Student: The target is a DUF488 domain-containing protein, with this sequence: MFLYTLQLAKYRWLSDTRAFLLDTTVKTGNPLFAPSWELVTGIKSKTLTEDEYTAGYYTLMRKSFVDHTPEWLALFSHPVVVLGCYCPAGNFCHRHLLTDILEKIAIQERFHFVRGGEITSKEQLDSLIEFWNKEFE

The starting nanobody, numbered sequentially along its chain, is: QVQLVESGGGLVQPGGSLRLSCAASRSVSSFIYIGWYRQAPGKERESVASHLRSGRINYADSVKGRFTISRDNAKNTVYLQMNSLKPEDTAVYYCTTVAYGSTTSSWGQGTQVTVSS

The two are predicted to dock like this:
Amino acid sequence: MFLYTLQLAKYRWLSDTRAFLLDTTVKTGNPLFAPSWELVTGIKSKTLTEDEYTAGYYTLMRKSFVDHTPEWLALFSHPVVVLGCYCPAGNFCHRHLLTDILEKIAIQERFHFVRGGEITSKEQLDSLIEFWNKEFE
Amino acid sequence: QVQLVESGGGLVQPGGSLRLSCAASRSVSSFIYIGWYRQAPGKERESVASHLRSGRINYADSVKGRFTISRDNAKNTVYLQMNSLKPEDTAVYYCTTVAYGSTTSSWGQGTQVTVSS
């Protein structure tokens, strides 16, 4: 699995591509991968630190994985996955924490995994589409 | 497509035991995930036990220490040993798998377990 991250406001860039967009937001996303509303409000209001948010998000994702293991593992059958969240590129965001979690699972379960990084421009995406088309025929 | 057939359900008294079996149409050694779910009337389906390709096993807190997931590769079968059964364990039990390269899970038809005096 090639894994990327994207600012979700740019989701239309992925239209007509082979990329599987995973919306990880609380409001519209897949709840298995989304943070809790408490985590979101806590980090925005600064009543939680980034370390406390990270620990809370990992606890939430451990429970999600145990309760919904088939859905988590099915992600690795997609050749290209893009994690979407509204946070700006370079900012602290759970999509980067989720990337770390998925990498750990891939190592444990021996899935092919490539950390592709953040998609920040349409030009970069066009180059990635050409790469994906060659890699997956 | 993987076919899964559960068996071994039935009526049992509280404190009793049952062994559920799940026969697979493909080698169970080829699955990245094998698990048991249950659904009681009026409730959401919940994970009971899981066995990952790495050998990692997980149990729901409500069954930990009472239930044991296992597999027999020679018989192409997965088991759920259920001991010290409680009325709260009454549900339809489903076997489920994720095959390597599949984007979806496969599910059996289910087997009824009823724990009642």

Tutor: Every structure and binding outcome here is a computed prediction, not a measurement.

Student: The first trial is T103E, in CDR3. True or false: it is predicted to outperform the starting design.

Tutor: False, the two tie. The binder's Thr103 rests against the target's Ser77 and His78, whereas glutamate only grazes them and Ala74. The binder's Tyr100 gains contact with the target's Phe111, which may compensate. We keep threonine.

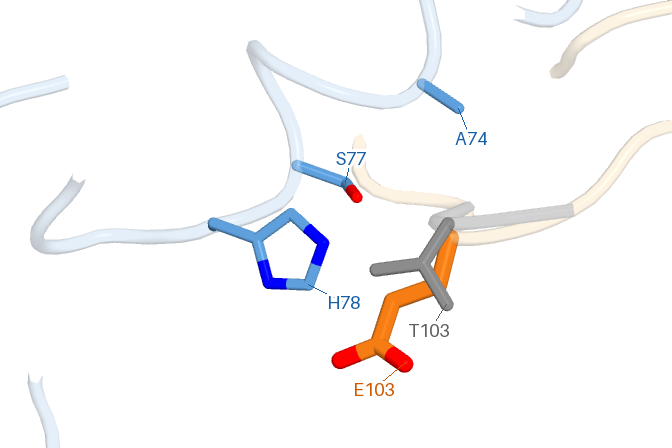
T103E beside the target's Ala74, Ser77 and His78, with the old side chain gray, the new one orange and target residues blue. Each close-up shows one of several predicted models, with close polar atoms joined by dashes; a bond that most other predictions lack is treated as absent in the text.

Student: Is predicted binding preserved, improved or reduced following R53G, in CDR2?

Tutor: Improved, and this becomes the current lead. The binder's Arg53 hydrogen-bonds to the backbone of the target's Glu109, but also sits near the target's positively charged Arg110. Glycine gives up that bond, and the binder's Arg56 loses one to the target's Gln108. Relief from charge repulsion probably outweighs both losses.

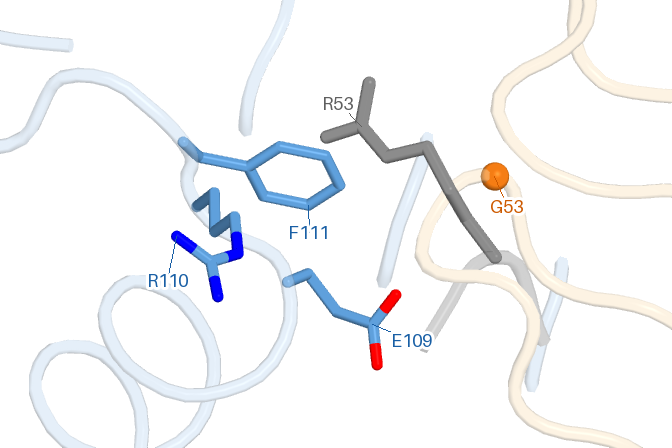
R53G with the target's Glu109, Arg110 and Phe111.

Student: Does Y33W+T96S, in CDR1 and CDR3, hurt modelled binding?

Tutor: Yes, badly. Like the tyrosine, Trp33 lies against the target's Thr69, Pro70 and Leu73, while Ser96 loses threonine's faint contact with Pro70. The binder's Leu52 also comes off Leu73. The larger ring may crowd the site, but this trial cannot separate the two edits.

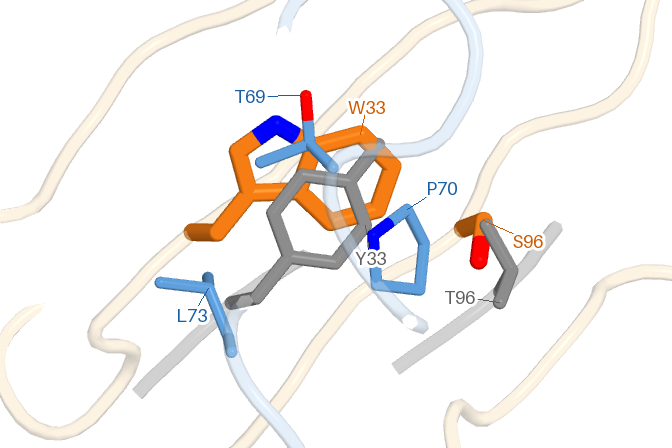
Y33W+T96S with the target's Thr69, Pro70 and Leu73.

Student: Does T104P, in CDR3, leave predicted affinity intact?

Tutor: No, it drops. The binder's Thr104 only brushes the target's Ala74, while proline sits against both Ala74 and Pro70. However, amid other shifts, the binder's Val98 leaves Ala74 and its Ser102 loses a backbone hydrogen bond to the target's Ser77. Proline's constrained backbone may reshape the loop.

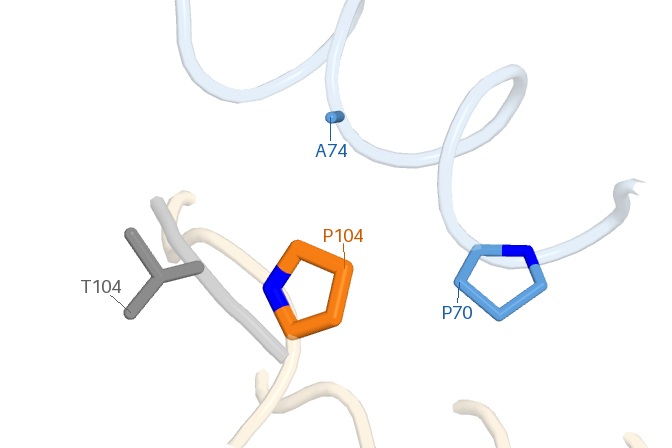
T104P with the target's Pro70 and Ala74, the old binder laid onto the new pose.

Student: Give a verdict on A99L+S105A, both in CDR3: tighter, looser or the same predicted binding?

Tutor: Much tighter, so both edits enter the current lead. The binder's Ala99 skims the target's Ser77, and Leu99 has no stable target contact. Ala105 keeps serine's contact with the target's Pro70, and the binder's Arg45 gains a salt bridge to the target's Glu71. A methyl group may suit the nonpolar proline ring better than a hydroxyl, but neither edit can be credited alone.

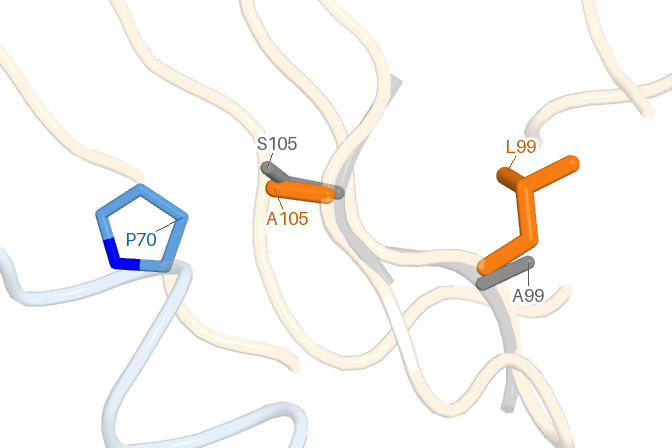
A99L+S105A with the target's Pro70.

Student: True or false: Y33V is expected to outperform the current lead.

Tutor: False, it falls far short. Valine retains the target's Pro70 and Leu73 but loses Thr69. Despite some new contacts elsewhere, the binder's Arg45 and Arg56 lose their salt bridges to the target's Glu71 and Glu109. A short, branched side chain apparently cannot replace the ring in seating the binder.

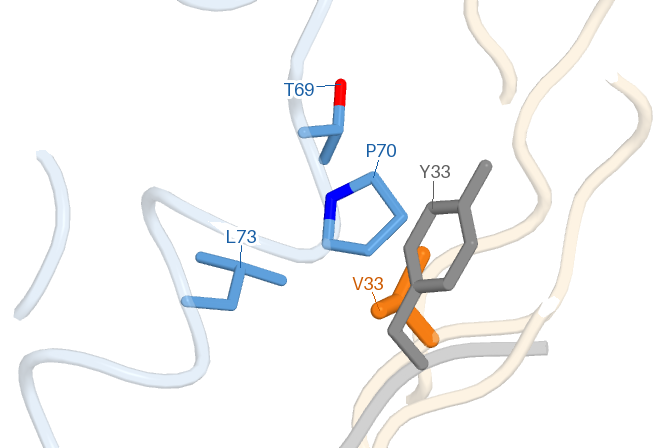
Y33V with the target's Thr69, Pro70 and Leu73.

Student: Is computed binding preserved, improved or reduced with T104S?

Tutor: Preserved, and the current lead stands. Serine, like threonine, has only glancing contact with the target's Ala74, so the missing methyl group seems to contribute little.

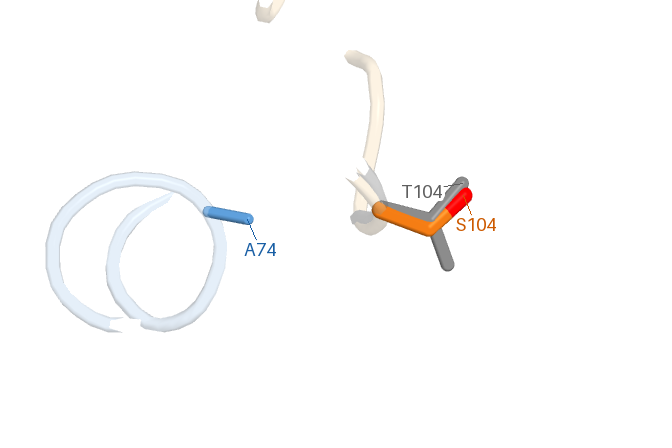
T104S with the target's Ala74.

Student: Does R56K, in CDR2, hurt predicted binding?

Tutor: No, it is essentially unchanged. The binder's Arg56 forms a salt bridge with the target's Glu109, whereas lysine keeps the positive charge but just grazes the target's Gln108. That bridge appears dispensable, though arginine stays.

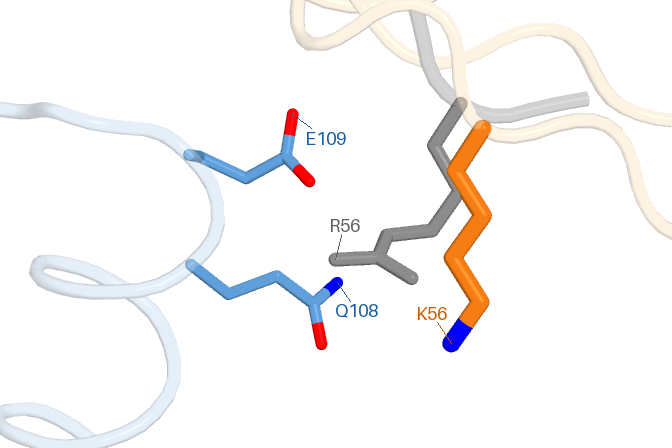
R56K with the target's Gln108 and Glu109.

Student: Does A105M leave modelled affinity intact?

Tutor: No, it drops sharply. Methionine keeps alanine's contact with the target's Pro70 and reaches Glu71 too. But the binder's framework residue Tyr37 loses its hydrogen bonds to the backbone of the target's Val66 and Thr69, and its contact with Asp67. The extra bulk plausibly pushes the binder out of position.

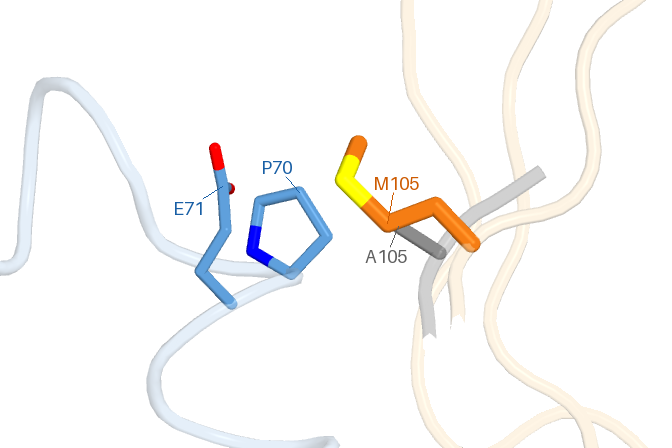
A105M with the target's Pro70 and Glu71.

Student: What is the predicted verdict on Y33V+G101S: tighter, looser or the same?

Tutor: Much looser. In the current lead, Tyr33 covers the target's Thr69, Pro70 and Leu73, and Gly101 in CDR3 lightly touches the target's Ser77. The variant has no reliable placement, so its contacts are unknown. Y33V alone is already costly, and adding serine does not rescue it.

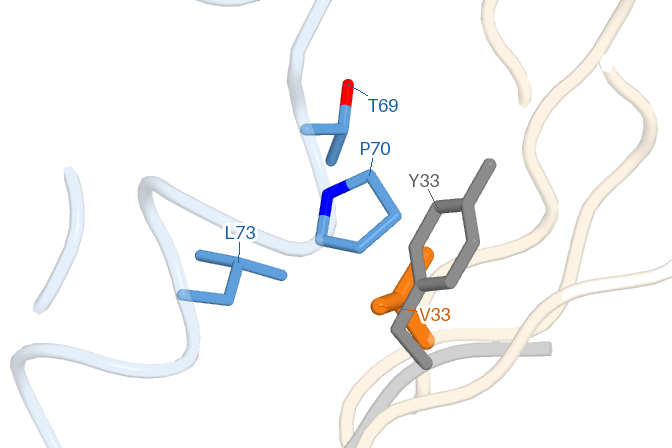
The Y33V edit with the target's Thr69, Pro70 and Leu73.

Student: True or false: Y33R is predicted to beat the current lead.

Tutor: False, it does far worse, and how it would sit on the target is uncertain. A flexible, charged side chain is probably a poor substitute for a flat ring against the target's nonpolar Pro70 and Leu73.

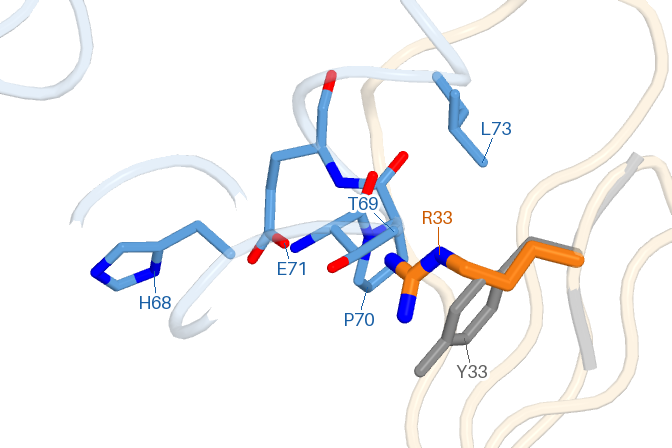
Y33R laid onto the earlier design's pose, with the target's His68, Thr69, Pro70, Glu71 and Leu73.

Student: Does T103S preserve, improve or reduce expected binding?

Tutor: It reduces it greatly. Serine trades threonine's packing against the target's Ser77 and His78 for a backbone hydrogen bond to His78. Yet glutamate also gives up that packing and ties, albeit in an earlier design, so the contacts do not explain so large a drop.

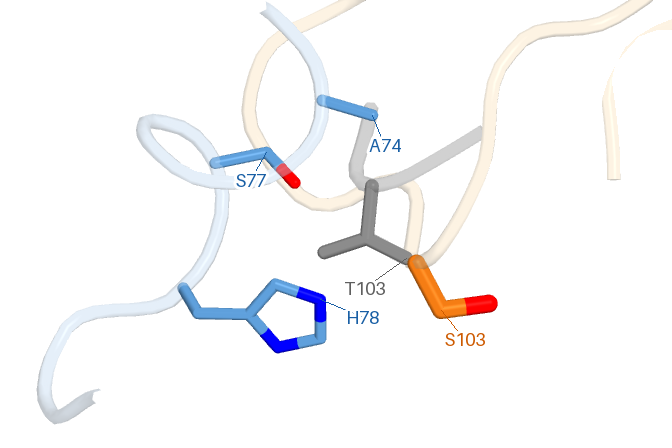
T103S with the target's Ala74, Ser77 and His78.

Student: Does T104F hurt computed binding?

Tutor: No, it is about the same, and we keep threonine. Even a large ring merely brushes the target's Ala74. Together with serine and proline, this suggests that backbone freedom matters more here than side-chain size.

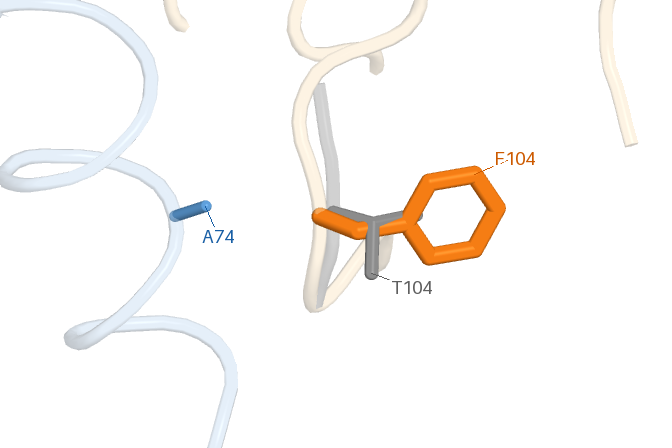
T104F with the target's Ala74.

Student: Does L52F, in CDR2, leave predicted affinity intact?

Tutor: It actually increases it, and this becomes the current lead. Leucine contacts the target's Leu73 and Glu109, and phenylalanine keeps both while adding Phe65 and Thr69. The broader ring probably fills this largely nonpolar patch better. The binder's Ser47 and Thr96 also settle against the target's Val66 and Pro70, although the salt bridge to Glu71 and a hydrogen bond to Asp67's backbone disappear.

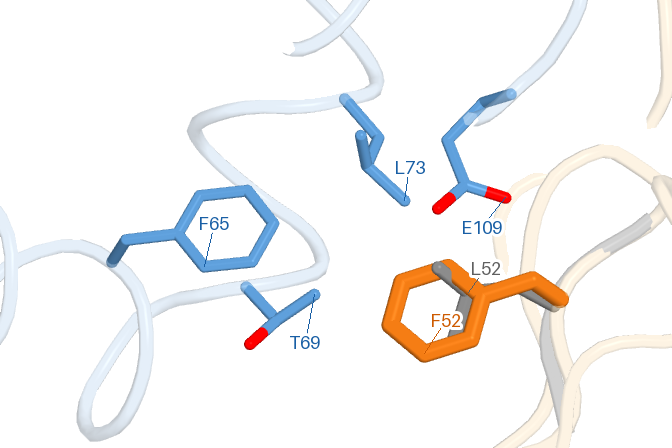
L52F with the target's Phe65, Thr69, Leu73 and Glu109.

Student: Give a verdict on T103G: tighter, looser or the same modelled binding?

Tutor: Looser. Threonine's packing against the target's Ser77 and His78 gives way to backbone hydrogen bonds with both, while the binder's Ser102 loses its own bond to Ser77. Both smaller replacements do worse, perhaps because they leave the loop less well supported, but that is tentative.

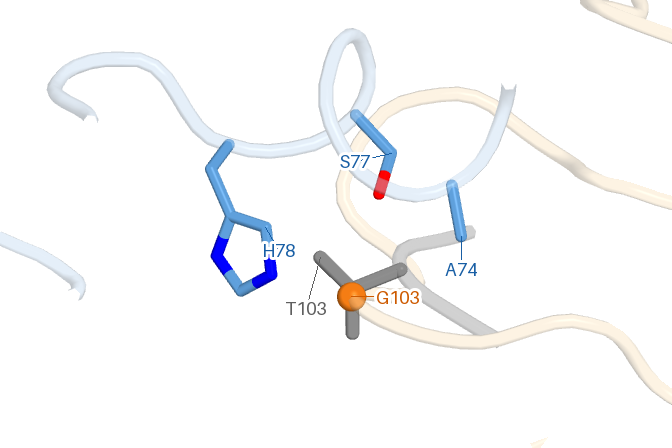
T103G with the target's Ala74, Ser77 and His78.

Student: True or false: Y33F is expected to outperform the current lead.

Tutor: False, they tie, and tyrosine stays. Phenylalanine covers the same target residues, Thr69, Pro70 and Leu73. This suggests that the six-membered ring does the work and the hydroxyl adds little.

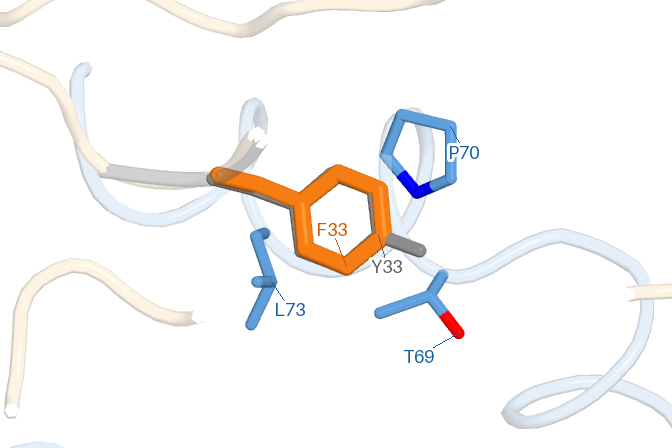
Y33F with the target's Thr69, Pro70 and Leu73.

Student: Is predicted binding preserved, improved or reduced following Y33R+F52Y?

Tutor: Greatly reduced, with no dependable pose from which to read contacts. The edits alter two binder rings that share the target's Thr69 and Leu73. Y33R is very damaging by itself, so we cannot judge tyrosine at position 52.

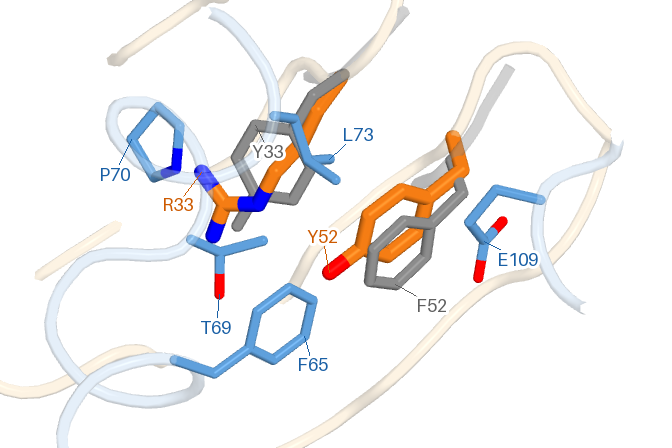
Y33R+F52Y laid onto the earlier design's pose, with the target's Phe65, Thr69, Pro70, Leu73 and Glu109.

Student: Which design comes out best overall?

Tutor: The one carrying L52F+R53G+A99L+S105A. It is predicted to bind far better than the start, with a confidently modelled interface. Its sequence is: QVQLVESGGGLVQPGGSLRLSCAASRSVSSFIYIGWYRQAPGKERESVASHFGSGRINYADSVKGRFTISRDNAKNTVYLQMNSLKPEDTAVYYCTTVLYGSTTASWGQGTQVTVSS

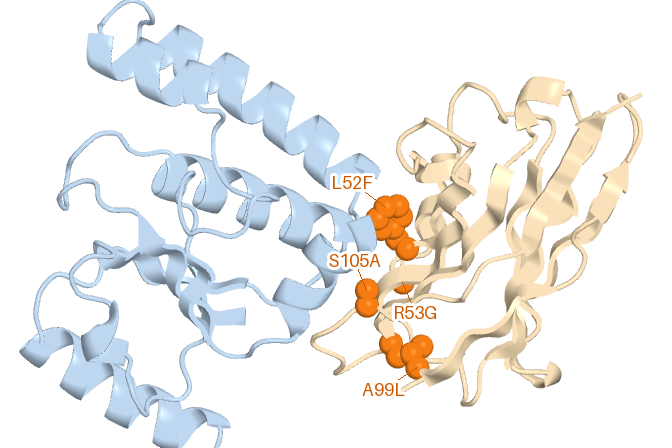
The final complex, with the target pale blue, the binder pale orange and side chains that differ from the start as orange spheres.

Student: What does this target want from a binder?

Tutor: The predictions favor close, nonpolar packing on the target's helical surface around Phe65, Thr69, Pro70 and Leu73. On the binder, that means tyrosine or phenylalanine at 33, phenylalanine at 52, and a small side chain at 105, where alanine does well alongside Leu99. They also favor glycine over arginine at 53, near the target's Arg110, and keeping Thr103 against the target's Ser77 and His78.

The binder's Tyr37 and Ser54 supply hydrogen bonds in the best design, though no trial tests them. Position 56 tolerates lysine, and 104 tolerates serine or phenylalanine. The predictions argue against valine or arginine at 33, and possibly tryptophan, as well as serine or glycine at 103, proline at 104 and methionine at 105. An added local contact can come at the cost of the fit elsewhere.